# Substitutions in a minibinder against ClpQ

The target is the putative ATP-dependent protease subunit ClpQ from Apicomplexa.

Target sequence: MFFKSLSNIVKPRKQITTAIQRSYFSDSGKIVIPRHGTTILCVRKNNEVCLIGDGMVSQGTMIVKGNAKKIRRLKDNILMGFAGATADCFTLLDKFETKIDEYPNQLLRSCVELAKLWRTDRYLRHLEAVLIVADKDTLLEVTGNGDVLEPSGNVLGTGSGGPYAIAAARALYDIENLSAKDIAYKAMNIAADMCCHTNHNFICETL

Starting binder sequence: MLSPREMAERVQRAIERRDTDTGELFSRAFRAFLELAREEGKAFRLSFAEGRLFVIAGEFEVALTLDELEAIFDSPAYQ

All structures and effects on binding described here are computed, and however credible they seem, none has been measured.

1. Changing the binder's glycine 41 to tyrosine and phenylalanine 48 to aspartate is predicted to be damaging. Both positions lie in loops. Neither this design nor the starting one can be placed reliably on the target, so contacts cannot explain the difference. The starting design remains the current lead.

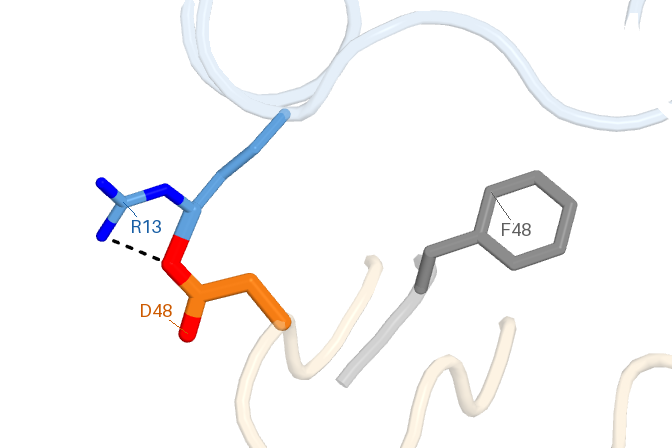
Phenylalanine 48 to aspartate near target Arg13, with the old binder overlaid on the new pose; the old side chain is gray, the new one orange and the target blue. Dashes in these pictures mark polar contacts in a single prediction; some don't hold up in repeat predictions, and the text doesn't count them.

2. Phenylalanine 44 to glycine, phenylalanine 60 to asparagine and valine 62 to arginine come out far ahead in the prediction. The binder now adopts a defined pose. In its first strand, Gly44 makes a backbone-to-backbone hydrogen bond with target Glu150. In its third, Arg62 rests against target Leu6 and hydrogen bonds to the backbone of target Lys4 and Ser5, while Asn60 only grazes the surface. The share of each substitution is unclear, and all three pass into the current lead.

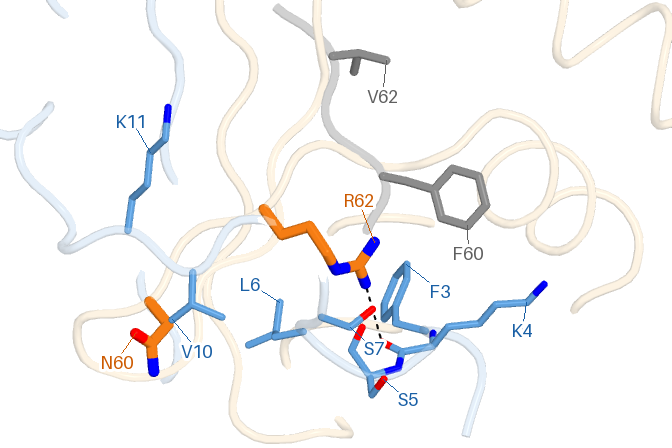
Valine 62 to arginine and phenylalanine 60 to asparagine near target Lys4, Ser5, Leu6, Val10 and Lys11, with the old binder overlaid on the new pose.

3. Alanine 43 to arginine is expected to hurt. This first-strand alanine sits against target Pro151 and Ser152. Arginine keeps the serine contact and hydrogen bonds to the backbone of target Glu150, but leaves the proline. Farther away, binder Glu59 loses its backbone bond with target Arg13, and binder Ala49 parts from target Arg119. The long side chain may shift the binder, costing more than its new bond returns.

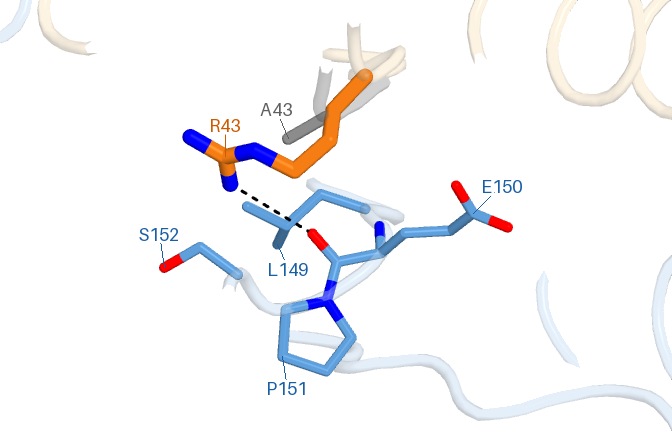
Alanine 43 to arginine beside target Glu150, Pro151 and Ser152.

4. Arginine 18 to histidine, glutamate 24 to methionine and alanine 49 to arginine are predicted to diminish binding sharply. In the current lead, binder Arg18 and Glu24 brush target Lys116 and Arg109, respectively, and the loop residue Ala49 lies against target Arg119. The variant has no dependable pose. Bringing one arginine up to another could cause repulsion, although that substitution is not tested alone.

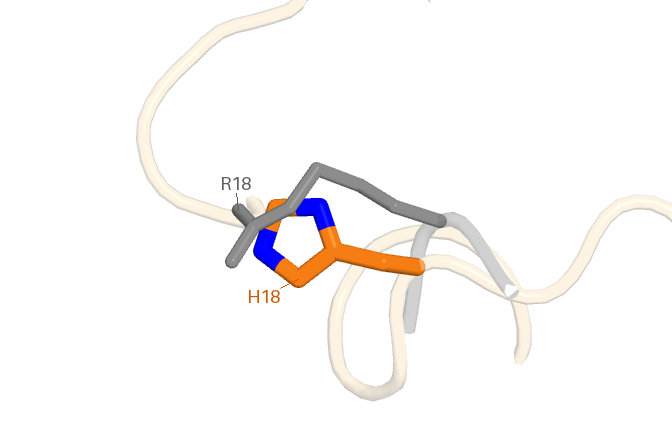
Arginine 18 to histidine, overlaid on the earlier pose, with no target residue near enough to draw.

5. Glycine 44 to alanine comes out far behind in the prediction. The binder's glycine pairs with the backbone of target Glu150, and adding just a methyl group leaves the whole placement uncertain. Alanine has the same backbone bonding groups, so the likely problem is limited room or a conformation that favors glycine. The starting design, with phenylalanine here, also lacks a settled pose.

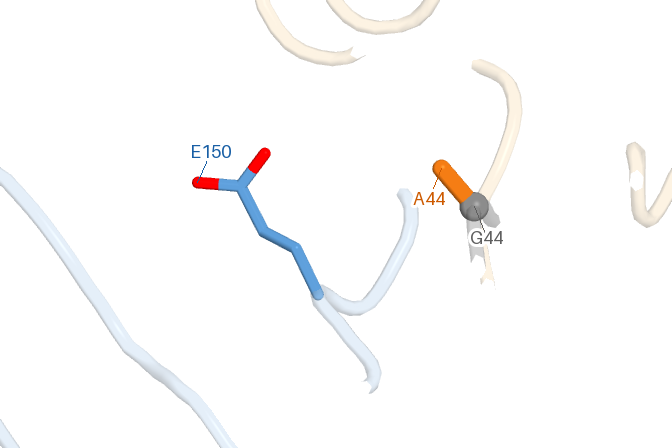
Glycine 44 to alanine beside target Glu150.

6. Leucine 34 to glycine with alanine 71 to leucine is predicted to be very damaging. Leu34, in the binder's second helix, contacts target Leu108 and Glu150, while Ala71, in the third, skims target Phe2. No reliable pose survives the pair. Glycine removes a hydrophobic side chain and tends to destabilize helices, which is a plausible cause, but the added bulk at position 71 may contribute.

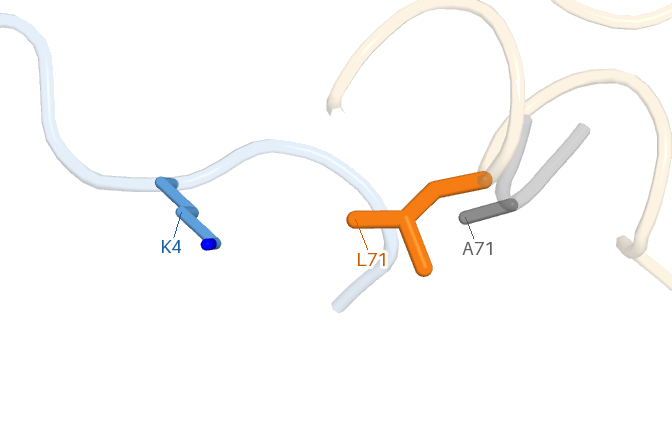
Alanine 71 to leucine near target Lys4, overlaid on the earlier pose.

7. Leucine 34 to glutamate, glutamate 50 to isoleucine and arginine 62 to glutamine are expected to hurt badly. The binder's placement again becomes uncertain. Its position 34 would now present a negative charge to the target's nonpolar Leu108 and acidic Glu150, and the shorter Gln62 might not reach the backbone of target Lys4 and Ser5. Binder Glu50 has no lasting contact to lose. These effects cannot be separated, and design 2 remains the current lead.

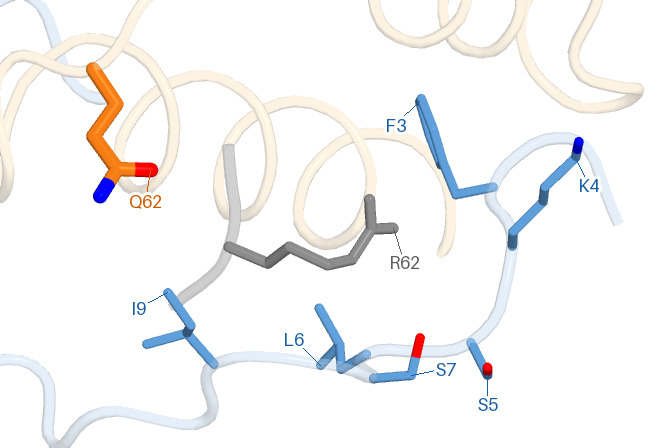
Arginine 62 to glutamine near target Lys4, Ser5 and Leu6, overlaid on the earlier pose.

8. Glycine 51 to lysine is predicted to boost binding, and it joins the current lead. Neither residue at this second-strand position holds a contact with the target. Nearby, however, binder Ala49 trades its packing against target Arg119 for a backbone bond with target Asn145, and elsewhere binder Arg18 reaches target Thr120. The benefit seems indirect, perhaps because replacing a flexible glycine steadies the strand and the loop before it.

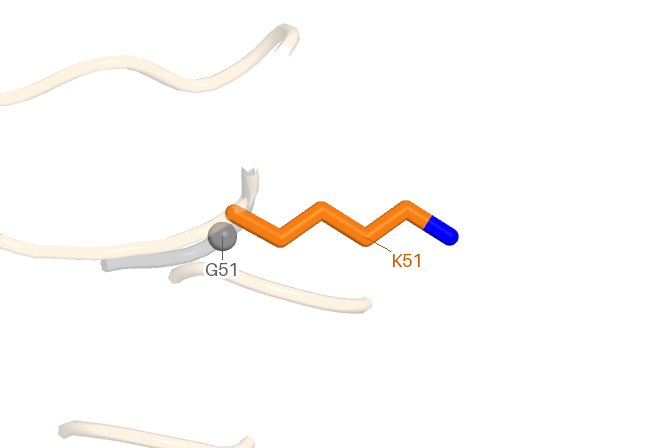
Glycine 51 to lysine, with no target residue near enough to draw.

9. With alanine 43 to serine and alanine 57 to leucine, the design falls far behind in the prediction. The binder's Ala43 fits against target Pro151 and Ser152, and its Ala57, in the second strand, against target Leu6. The variant finds no convincing pose. Both sites may prefer a small nonpolar side chain, though either the hydroxyl or the larger leucine could account for the result alone.

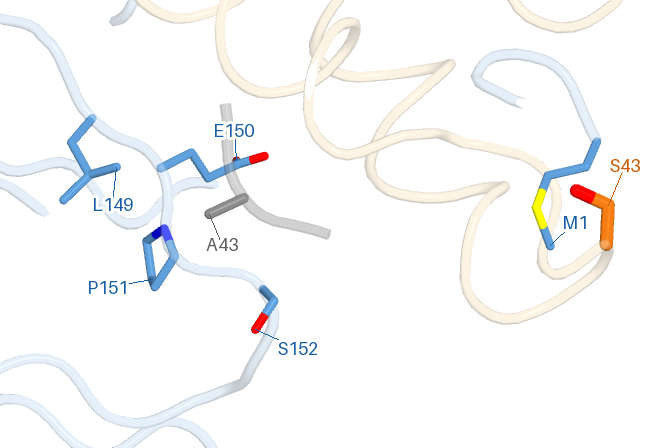
Alanine 43 to serine near target Pro151 and Ser152, overlaid on the earlier pose.

10. Aspartate 19 to asparagine is predicted to be tolerated, with essentially no change. This binder loop position makes no persistent contact in either form, which may be why its charge matters little. A contact between binder Ala37 and target Phe3 disappears without evident cost. The substitution is not carried forward.

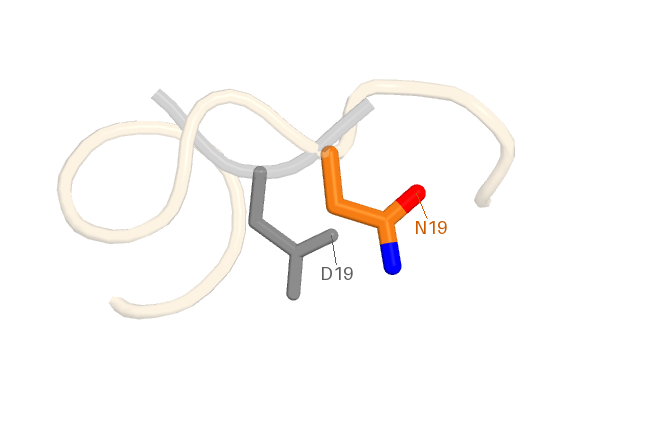
Aspartate 19 to asparagine, with no target residue close enough to show.

11. Arginine 31 to leucine, lysine 42 to methionine and serine 47 to threonine are predicted to diminish binding greatly. In the current lead, helical Arg31 leans on target Leu108, loop residue Lys42 lightly touches target Met1, Phe3 and Ser152, and Ser47 hydrogen bonds to target Asp147. The variant cannot be positioned with confidence. Threonine keeps a hydroxyl, but its branch might crowd the first strand; the contacts do not single out a cause.

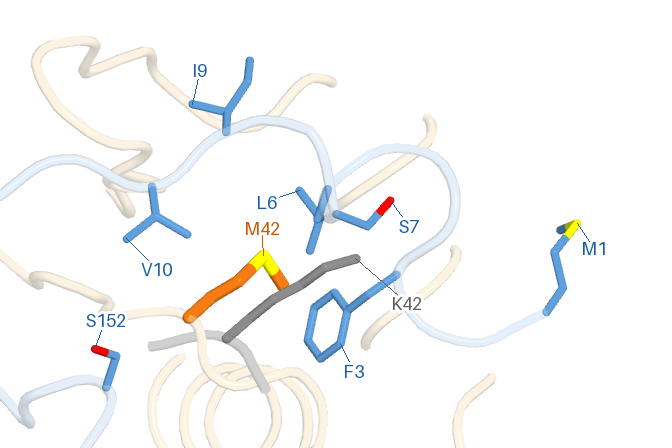
Lysine 42 to methionine near target Met1, Phe3, Leu6 and Ser152.

12. Arginine 18 to alanine with alanine 43 to arginine comes out behind in the prediction. Binder Ala18 still meets target Lys116 but no longer reaches Thr120. Binder Arg43 only skims the target's Pro151 and Ser152, where alanine sits snugly, and binder Leu34 loses target Glu150. A new backbone bond between binder Glu61 and target Lys11 apparently does not compensate. Since Arg43 alone is unfavorable in design 3, it is the likelier cause.

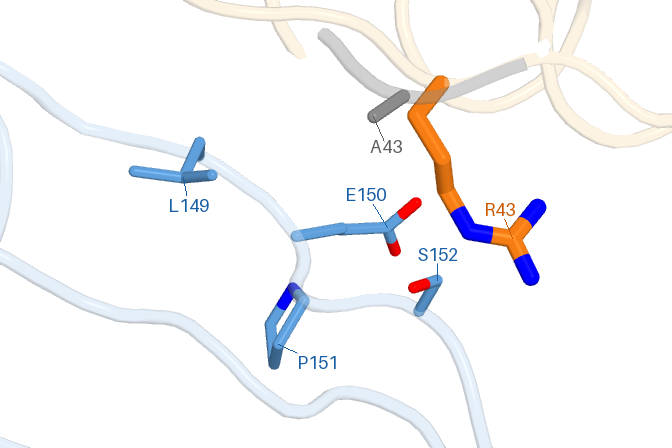
Alanine 43 to arginine near target Leu149, Glu150, Pro151 and Ser152.

13. Serine 27 to aspartate is predicted to be advantageous. The serine, in the binder's second helix, already lies against target Arg109. Aspartate preserves that contact and adds a salt bridge, while binder Ala49 regains its packing against target Arg119. A short acidic side chain placed beside a positive group probably supplies attraction with little rearrangement. This design becomes the current lead.

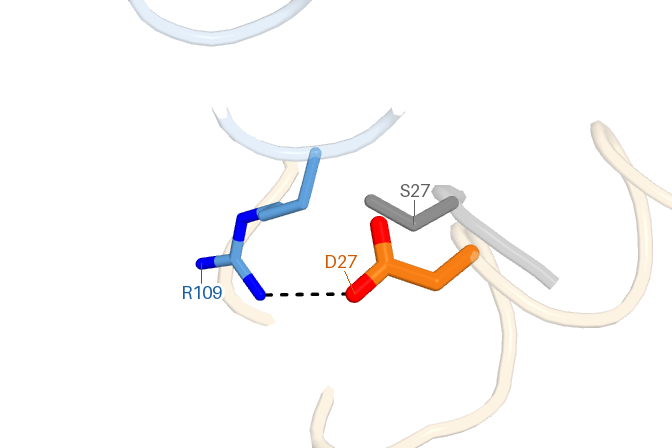
Serine 27 to aspartate beside target Arg109.

14. Aspartate 27 to glutamate together with glutamate 68 to lysine is expected to hurt severely. The current lead uses Asp27 for the salt bridge to target Arg109, and Glu68, in its third helix, for a hydrogen bond to the backbone of target Lys4. The variant has no trustworthy pose. Glutamate may be too long for the first site, and lysine cannot accept a hydrogen bond as a carboxylate does, so either could be responsible.

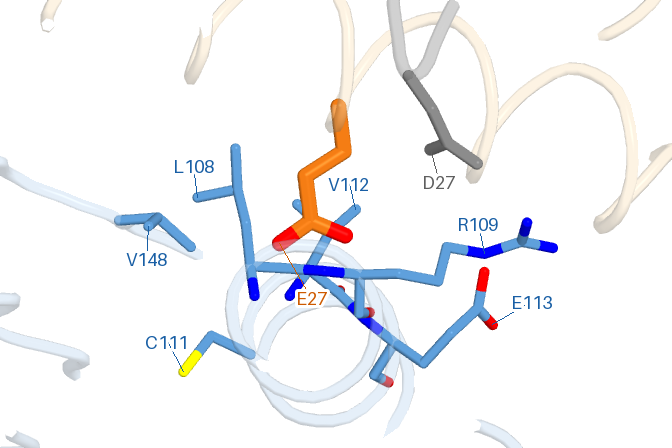
Aspartate 27 to glutamate near target Leu108, Arg109 and Val112, overlaid on the earlier pose.

15. Arginine 18 to alanine together with glutamate 35 to arginine is expected to help, and both enter the current lead. Binder Ala18 keeps its contact with target Lys116 while giving up Thr120, and position 35, in the second helix, has no lasting contact before or after. Elsewhere, binder Arg62 gains target Ile9, binder Ala49 loosens from target Asn145, and binder Arg38 approaches the like-charged target Arg44. Removing a positive charge beside the target's lysine may ease repulsion, but neither substitution is isolated.

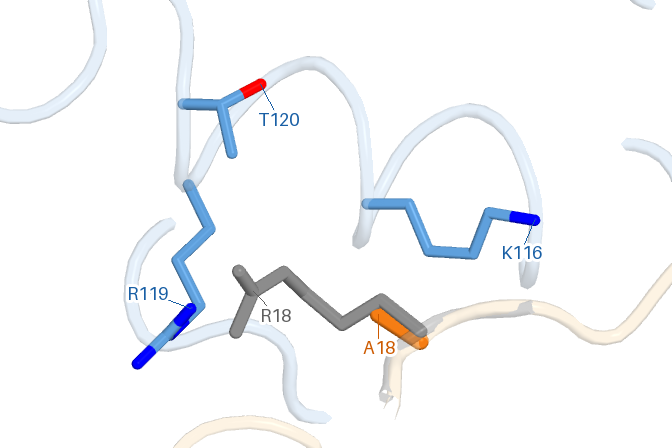
Arginine 18 to alanine near target Lys116, Arg119 and Thr120.

16. Glycine 41 to serine, alanine 49 to glycine and alanine 71 to glutamine are predicted to be highly damaging. In the binder's loops, Gly41 just reaches target Ser152 and Ala49 brushes target Arg119 and Asn145, while helical Ala71 rests on target Phe2. The changes leave the pose unresolved. Altered loop flexibility or a larger polar group against the aromatic ring might each explain this.

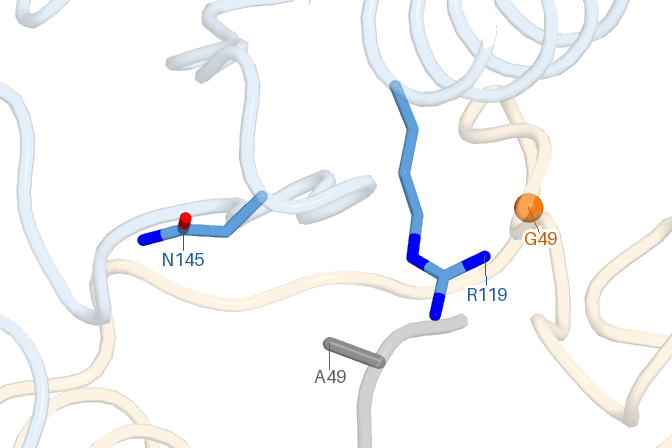
Alanine 49 to glycine near target Arg119 and Asn145, overlaid on the earlier pose.

17. Aspartate 21 to threonine, lysine 42 to leucine and leucine 46 to tryptophan come out about level in the prediction. In the first strand, Trp46 retains leucine's packing against target Val112 and Val148 and its backbone bond to the latter. Binder Leu42 settles against target Phe3 and Leu6. However, binder positions 21 and 27 both lose their salt bridges to target Arg109, which instead hydrogen bonds with binder Thr20. Gains and losses appear to cancel, and the current lead is unchanged.

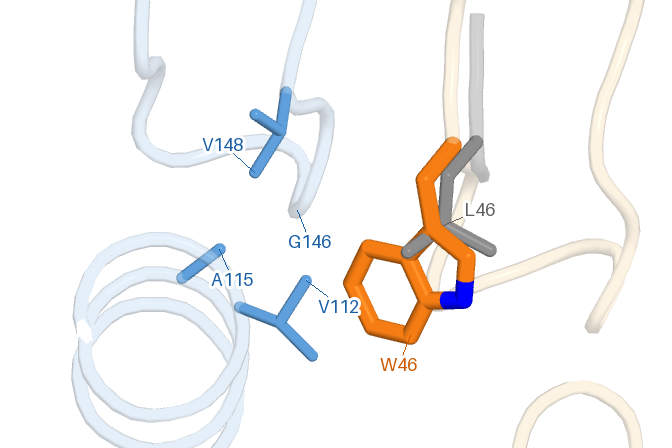
Leucine 46 to tryptophan among target Val112, Ala115, Gly146 and Val148.

18. Arginine 38 to tyrosine is predicted to diminish binding steeply. Locally, this second-helix substitution looks attractive: it removes a positive charge near target Arg44, touches target Gly153 and hydrogen bonds to target Asn154. Yet binder Asp21 loses its salt bridge to target Arg109, and binder Glu40 its packing against target Met1. The ring may displace the binder, though these contacts do not fully explain so large a setback. Arginine is retained.

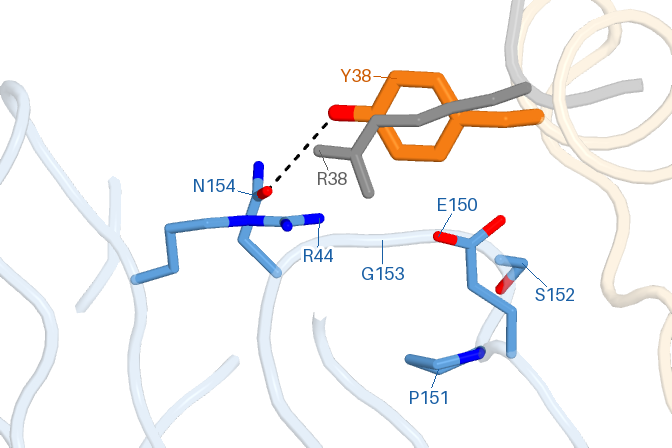
Arginine 38 to tyrosine near target Arg44, Gly153 and Asn154.

Design 15 is the best overall, far ahead of the start in the prediction and with a confidently modelled interface. It carries Ala18, Asp27, Arg35, Gly44, Lys51, Asn60 and Arg62.

Final binder sequence: MLSPREMAERVQRAIERADTDTGELFDRAFRAFLRLAREEGKAGRLSFAEKRLFVIAGENERALTLDELEAIFDSPAYQ

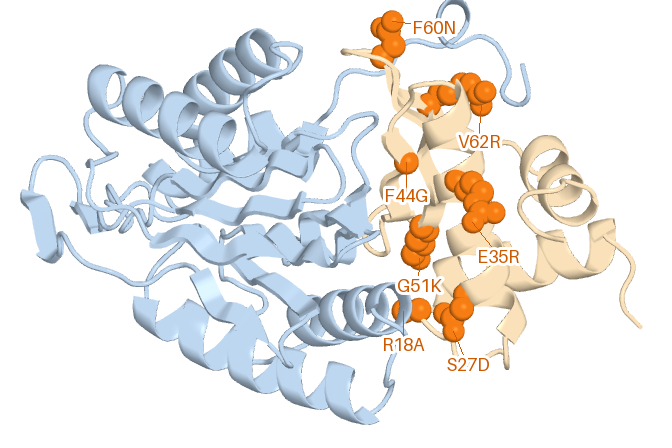
The whole final complex, with the target pale blue, the binder pale orange and side chains that differ from the start as orange spheres.

The predictions favor a binder that pairs its backbone with the target strand from Gly146 to Glu150, using binder Gly44, Leu46 and Phe48. Position 44 calls for glycine, and position 43 fares best as alanine. Position 46 offers a hydrophobic side chain to target Val112 and Val148, with apparent room for tryptophan. Binder Arg45 and Ser47 provide polar partners for target Asp147.

Around that strand, the favored design covers target Leu108 and Val112 with its nonpolar Phe26, Phe30 and Leu34, and meets target Arg109 with its short acidic Asp21 and Asp27. It holds the target's N-terminal Phe2, Phe3 and Leu6 with nonpolar residues including Phe33, Leu36, Ala57 and Ala71, supported by Glu40 and Arg62. Lysine is preferred to glycine at binder position 51, even without a steady contact.

The clearest things to avoid in the binder, by these predictions, are a side chain at 44, arginine at 43 and tyrosine in place of Arg38. Replacing Leu34 with glycine or glutamate, enlarging Ala57 or Ala71, and lengthening Asp27 are also suspect, although that evidence comes only from combined substitutions.